Nanobody variants against a PemK-like protein

Target, a PemK-like protein from Methanoregulaceae: MSRYRKGDVILARIRISERGMAKIRPAVVIATLGEDLLLYPISHTPSWDQASVPLSLNDFIEGGLDILDDSHILTGQAVKISMSEVLGKKGRLSGPAMEILPTLTGP

Starting nanobody, numbered sequentially along the chain: EVQLVESGGGLVQPGRSLTLSCAASGFLFRSYVAGWYRQAPGKQRELVAAIFLEQTFYADSVKGRFTISRDNAKNSIYLQMNSLRPEDTALYYCAADDLTTDLDYWGQGTQVTVSS

Co-folded model of the target and the binder:
Amino acid sequence: MSRYRKGDVILARIRISERGMAKIRPAVVIATLGEDLLLYPISHTPSWDQASVPLSLNDFIEGGLDILDDSHILTGQAVKISMSEVLGKKGRLSGPAMEILPTLTGP
Amino acid sequence: EVQLVESGGGLVQPGRSLTLSCAASGFLFRSYVAGWYRQAPGKQRELVAAIFLEQTFYADSVKGRFTISRDNAKNSIYLQMNSLRPEDTALYYCAADDLTTDLDYWGQGTQVTVSS
Repeated sequence: MSRYRKGDVILARIRISERGMAKIRPAVVIATLGEDLLLYPISHTPSWDQASVPLSLNDFIEGGLDILDDSHILTGQAVKISMSEVLGKKGRLSGPAMEILPTLTGP
Repeated sequence: EVQLVESGGGLVQPGRSLTLSCAASGFLFRSYVAGWYRQAPGKQRELVAAIFLEQTFYADSVKGRFTISRDNAKNSIYLQMNSLRPEDTALYYCAADDLTTDLDYWGQGTQVTVSS
């Protein structure tokens, strides 16, 4: 069924800002919705007015990219994409790291 | 100084092939998401193909016809375009994306025109 599951960190074509072009960006999978994925994008430069959670390499139980250290999960900016937009998986977050994210399934 | 230089564009008939090349200086392609974008007149620029490490992405409109590759020794990427169609006519851009700082590097573009 789905190649990707909640907690995976992937690269996918994502539009982060309304005016920006869609491009390959890292993101955390927070749900699978049929053929779609619900994601939180990852960025080093969250806006001051957006909810975010710090991310470090210590939060990964699998993989990770060095460039994702000292970054932020943009919890105020969930996006939905088709699986056809995914370039690939780059890691997986630990259970504890996922537990602090505010919009995981079940409030 | 960072530079991306595209080449290989031209005028070709439908059904033919072209190979685009992009050479980079000032950074290593293998450390970035490298990609080809295109912009047709009156349309938004769209990602056509991308490569990062050993993973690739293709827009649905080009799957099975276009292939991206990277040559780390030459610090270059390529786009092999087969079975070209008139709708592939566009200015093709080479780009590299730093995943974490929203810093993009862009070439000047090379024109591909597919016309009978």

Every structure and binding outcome described here was predicted by computation rather than measured.

1. The Asp102Glu variant was compared with the starting design, the first reference, and its predicted binding was judged about equivalent. In the binder's CDR3, Asp102 had formed a salt bridge with target Arg25. The longer glutamate instead packed against target Ser43 and His44 and hydrogen-bonded to Ser43, Thr45 and the His44 backbone. Binder Gln55 and Leu99 also lost contacts, so gains and losses may have cancelled. The substitution was not kept.

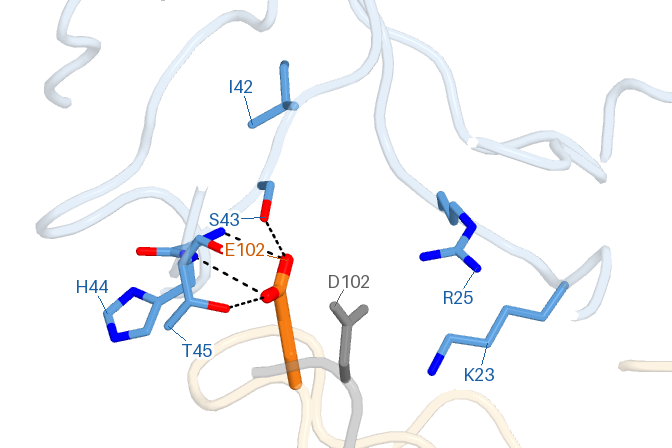
Asp102Glu, with the old side chain in gray, the new one in orange, and target residues including Arg25, Ser43, His44 and Thr45 in blue. Here and below, any dashes link polar atoms that lie close in one sampled model; the discussion ignores those that don't recur across predictions.

2. Following Val33Trp, the nanobody was predicted to bind far more weakly. Val33, in CDR1, had rested against target Ile24. The variant could not be placed reliably on the target, perhaps because the indole was too large for that space. Valine stayed.

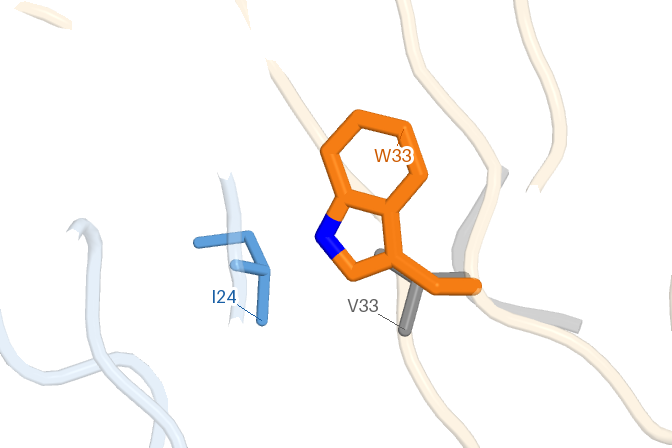
Val33Trp beside target Ile24, with the variant laid onto the reference pose.

3. The predicted effect of Ala50Leu on target engagement was a large reduction. Ala50, in CDR2, had only grazed target Ile24 and Leu87, and leucine gave no dependable binding arrangement. Such light contact apparently did not mean there was room to fill, and alanine was retained.

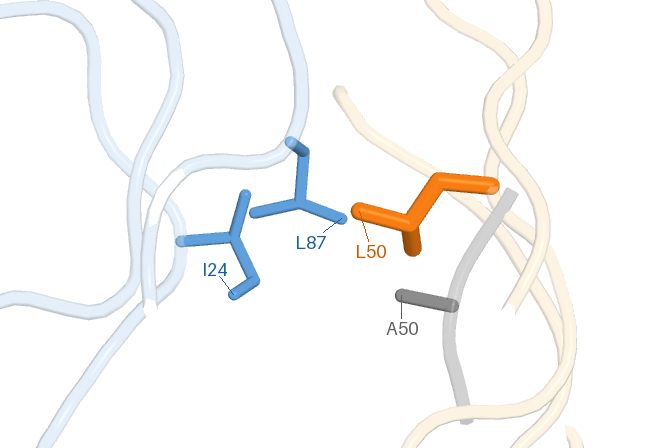
Ala50Leu near target Ile24 and Leu87.

4. The binder was altered by Val33Gly, and its modelled grip loosened greatly. Glycine removed the side chain that had met target Ile24, leaving the complex poorly defined. Together with the tryptophan result, this suggested a need for a modestly sized hydrophobic group. The reference was unchanged.

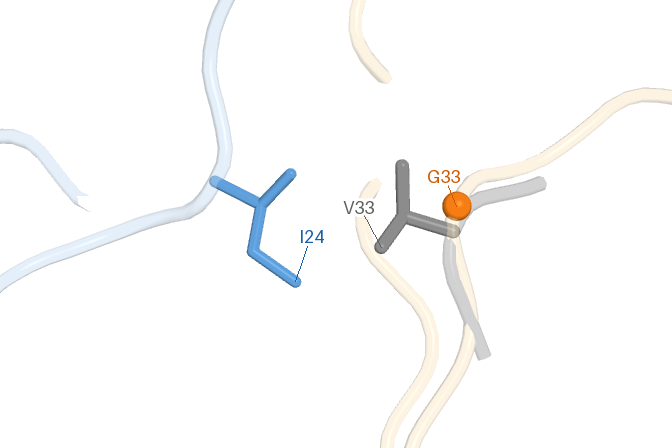
Val33Gly next to target Ile24.

5. For Gln55Tyr, the prediction was reduced binding. Gln55, in CDR2, had lain against target Leu87 and Gly88 and hydrogen-bonded to Lys90. The variant's placement was uncertain, but a rigid ring may have been unable to reproduce the contacts of a flexible amide. Glutamine was kept.

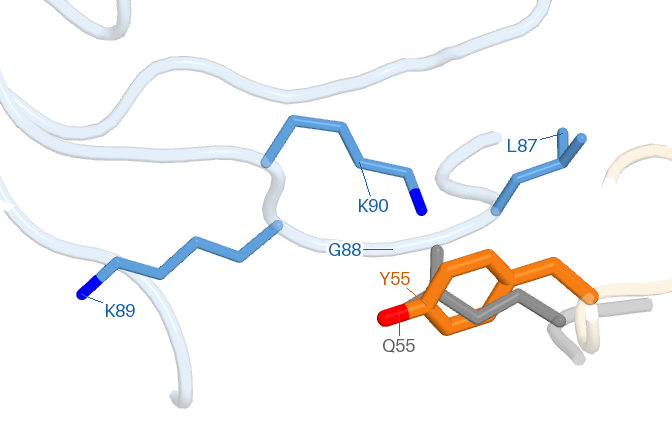
Gln55Tyr alongside target Leu87, Gly88, Lys89 and Lys90.

6. The Asp98Glu/Leu99Tyr variant was set against the reference, and its predicted binding was judged far worse. In CDR3, Asp98 had just brushed target Arg25, whereas Leu99 had nestled among target Leu11, Ile24, Pro26 and Ile67 and made a backbone hydrogen bond to Arg25. No reliable complex emerged. Crowding of that hydrophobic patch by tyrosine was plausible, although the substitutions were not separated. Both were dropped.

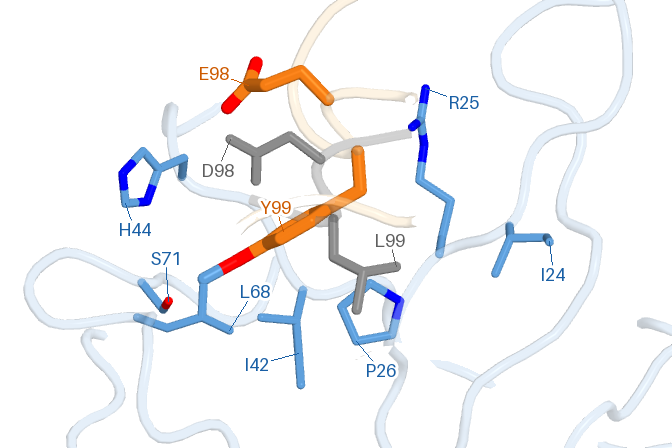
Asp98Glu/Leu99Tyr with target residues including Ile24, Arg25, Pro26 and His44.

7. Following Thr100Arg, the nanobody was predicted to bind far more strongly, and this variant became the reference. Thr100, in CDR3, had touched target His44 and Ile67 and shared a backbone-to-backbone hydrogen bond with His44. Arginine kept only the Ile67 packing. Binder Asp97 also lost its salt bridge to target Lys23, and binder Leu99 its packing against target Ile24 and Pro26. These contacts did not explain the gain, though the added positive charge may have mattered.

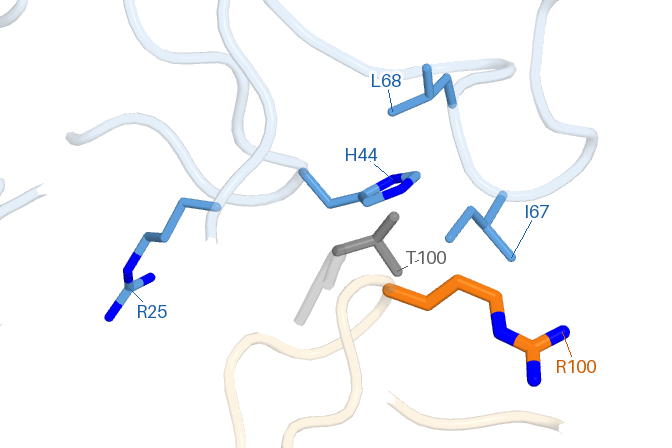
Thr100Arg near target Arg25, His44, Ile67 and Leu68.

8. The computed effect of Arg100Trp was much poorer engagement than in the new reference. Binder Arg100 had leaned on target Ile67, while the tryptophan variant had no well-defined position on the target. Hydrophobic bulk seemed a poor replacement for a flexible, charged chain, and arginine remained.

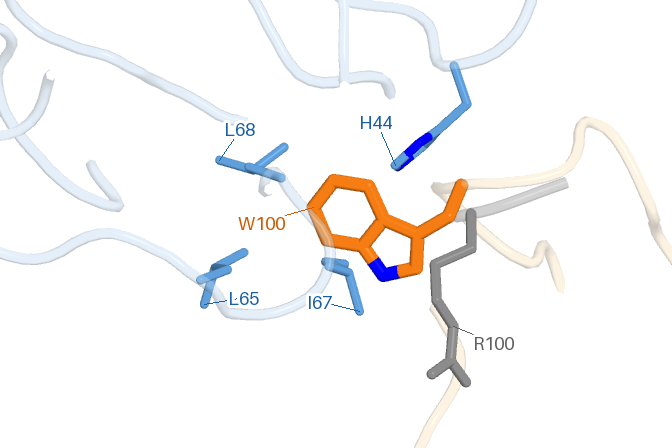
Arg100Trp laid onto the reference pose, with target His44, Leu65, Ile67 and Leu68.

9. The binder was altered by Leu99Asp/Asp104Glu, and its predicted hold became far looser. In CDR3, Leu99 had contacted target Leu11 and Ile67, and Asp104 had packed and formed a salt bridge with target Lys23. The variant could not be positioned with confidence. A carboxylate in a hydrophobic patch would probably be costly, but the longer acid at binder position 104 could also have contributed. Neither was kept.

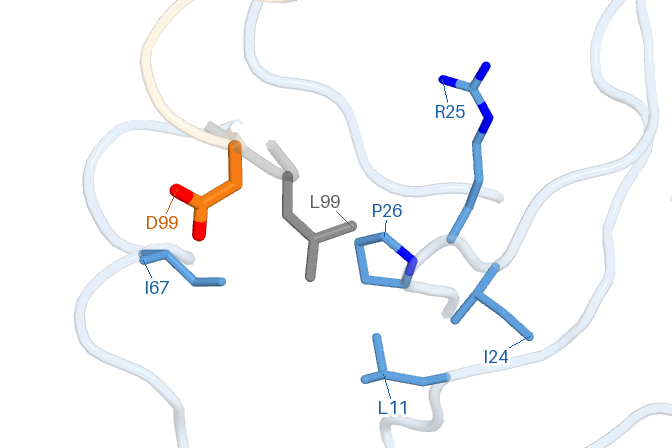
Leu99Asp laid onto the reference pose, among target Leu11, Ile24, Pro26 and Ile67.

10. For Ala50Pro, the prediction was sharply reduced binding. Proline packed against target Ile24 and Leu87, which alanine had scarcely reached. However, binder Leu47 lost its backbone hydrogen bond to target Arg13, and binder Phe57 lost contact with target Ile24. Proline may have distorted the neighbouring backbone, outweighing both the renewed packing of binder Leu99 on target Pro26 and the separation of binder Asp60 from the like-charged target Glu85. Alanine stayed.

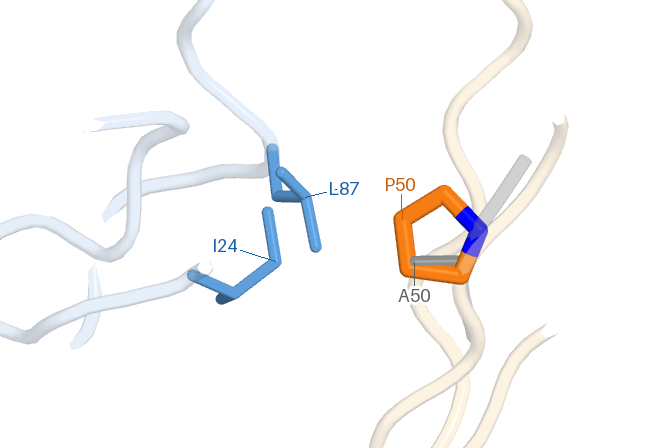
Ala50Pro beside target Ile24 and Leu87.

11. The Ala50Phe/Asp97Ala variant was compared with the reference, and its computed binding was judged far worse. Both binder residues had made only glancing contacts, Ala50 with target Ile24 and Leu87, and Asp97 with target Lys23 and Ile24. No trustworthy arrangement was found. A lack of space at position 50 would fit the leucine and proline results, although the loss of Asp97 could not be excluded as a cause. The pair was discarded.

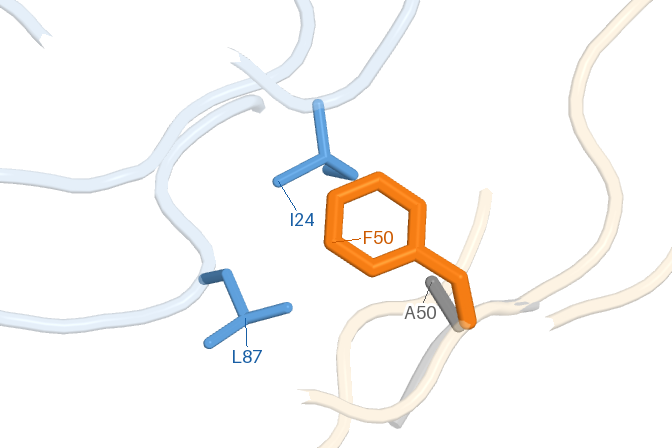
Ala50Phe laid onto the reference pose, near target Ile24 and Leu87.

12. Following Arg100Lys, the nanobody was expected to bind about as strongly as before. Lysine preserved the packing against target Ile67 and added contact with His44. This suggested that a long, positively charged side chain mattered more than the guanidinium group itself. Arginine remained in the reference.

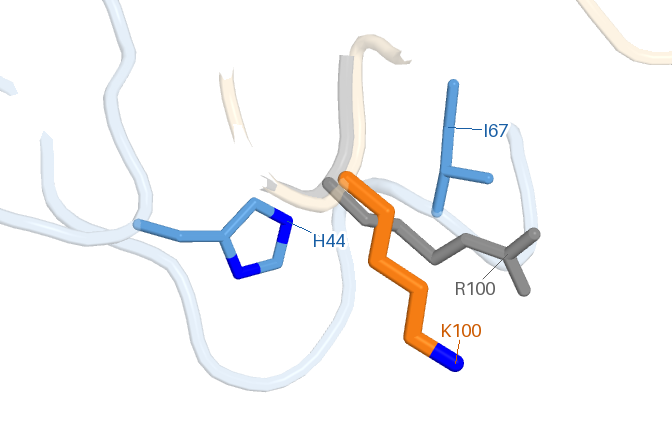
Arg100Lys with target His44 and Ile67.

13. The predicted effect of Asp102Glu, now alongside binder Arg100, was improved engagement, and the variant became the reference. Aspartate had formed a salt bridge with target Arg25 and hydrogen bonds to Ser43 and Thr45. Glutamate kept these, packed against Arg25 and Ser43, and added backbone-mediated hydrogen bonds with target Lys23 and His44, although binder Asp104 lost its packing on Lys23. In step 1 the same substitution had cost the salt bridge, which may explain the different outcome.

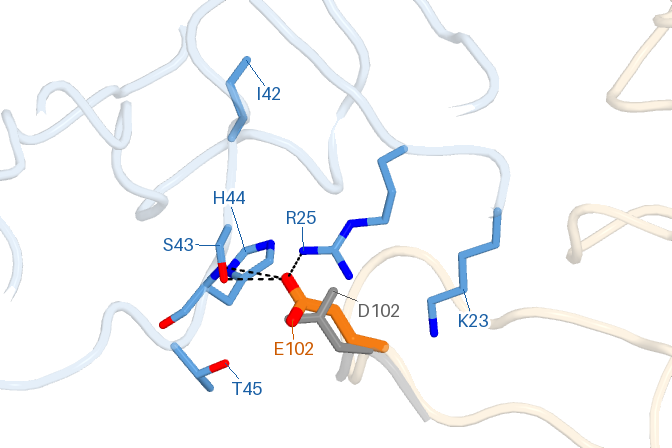
Asp102Glu among target Lys23, Arg25, Ser43, His44 and Thr45.

14. The binder was altered by Phe52Gln/Phe57Trp, and its modelled grip stayed about the same. In CDR2, Phe52 had covered target Leu11, Leu65, Leu87 and Lys90, whereas glutamine packed only against Leu11 and hydrogen-bonded to Lys90. At binder position 57, tryptophan kept contact with target Arg13, Glu85 and Leu87, lost Ile24, and hydrogen-bonded to the Ser84 backbone. Amid other contact shifts, new polar bonds may have offset lost packing. Neither substitution was carried forward.

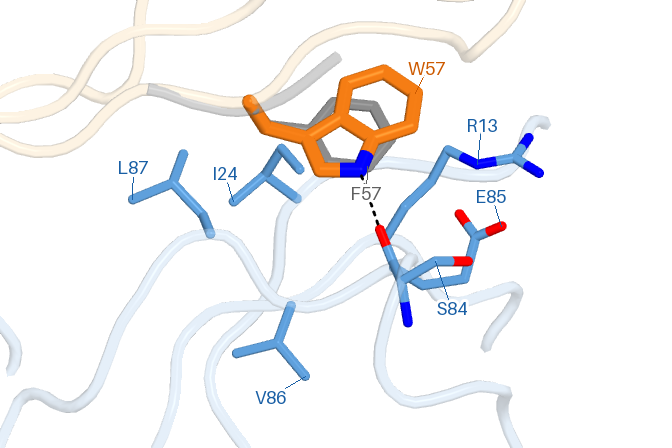
Phe57Trp near target Arg13, Ile24, Ser84, Glu85 and Leu87.

15. For Arg100Ser, the prediction was much weaker binding. In this reference, binder Arg100 had packed against target Ile67 and hydrogen-bonded to the backbone of Asp66. Serine left the complex uncertain. Like threonine and tryptophan, it lacked the long cationic chain that seemed to suit this site beside an acidic target residue. Arginine was retained.

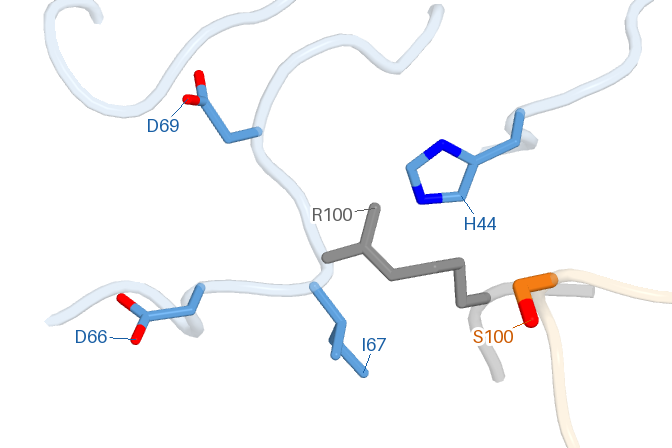
Arg100Ser laid onto the reference pose, with target His44, Asp66, Ile67 and Asp69.

16. The Leu53Asp/Asp97Tyr variant was set against the reference, and its predicted binding was judged better, so both substitutions were kept. In CDR2, Leu53 had hardly reached target Leu65 and Lys90, while aspartate formed a salt bridge with Lys90. In CDR3, Tyr97 lay against target Lys23, which Asp97 had only skimmed. Binder Ser31 gained contact with target Ile67, and binder Glu102 lost its packing and salt bridge with target Arg25. Charge pairing with one lysine and ring packing on the other may both have helped, but neither was isolated.

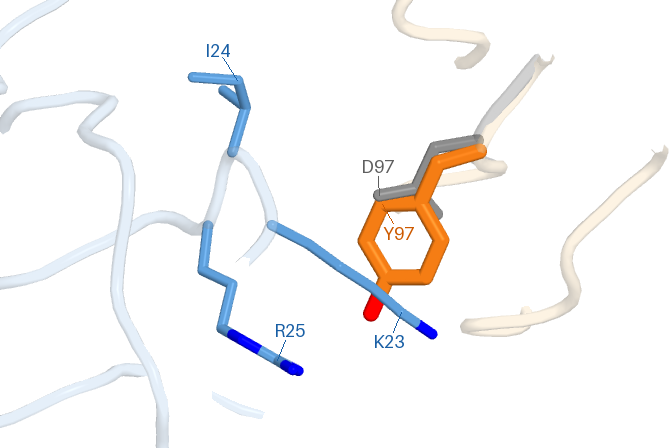
Asp97Tyr beside target Lys23, Ile24 and Arg25.

The best design overall carried Leu53Asp/Asp97Tyr/Thr100Arg/Asp102Glu. Its predicted binding ranked far above that of the start, and its interface was modelled with confidence.

Its sequence: EVQLVESGGGLVQPGRSLTLSCAASGFLFRSYVAGWYRQAPGKQRELVAAIFDEQTFYADSVKGRFTISRDNAKNSIYLQMNSLRPEDTALYYCAAYDLRTELDYWGQGTQVTVSS

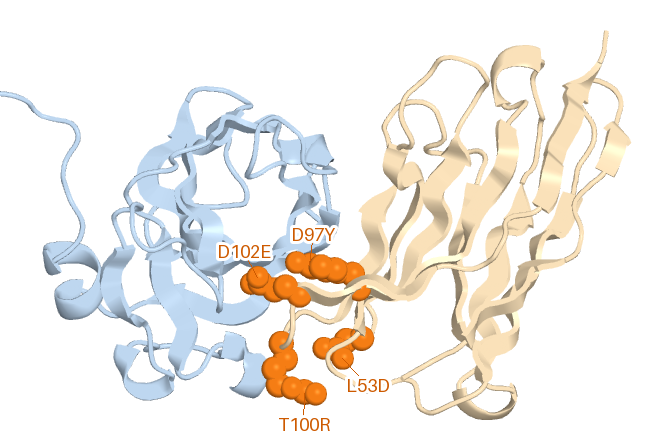
The whole final complex, with the target in pale blue, the binder in pale orange, and side chains that differ from the start as orange spheres.

The predictions favored a closely fitted hydrophobic centre. Binder Val33 and Ala50 met target Ile24, binder Leu99 met target Leu11 and Ile67, and binder Phe52 and Phe57 shared target Leu87, although a glutamine and tryptophan pair served about as well there. The framework contacts, Tyr37, Arg45 and Trp106 on target Met21 and Leu47 on target Arg13 and Ile24, came from positions that were never varied.

Around that centre, the predictions favored arginine or lysine at binder position 100 and, with arginine there, glutamate at 102 reaching target Ser43, His44 and Thr45. They also favored binder Gln55 near target Lys90, and binder Asp53 with Tyr97 as a pair facing target Lys90 and Lys23, while binder Asp104 kept its salt bridge to Lys23. They argued against glycine or tryptophan at binder position 33, leucine or proline at 50, tyrosine at 55, and the uncharged residues tried at 100. Phenylalanine at 50 and tyrosine or aspartate at 99 also looked worth avoiding, though that evidence came only from paired substitutions.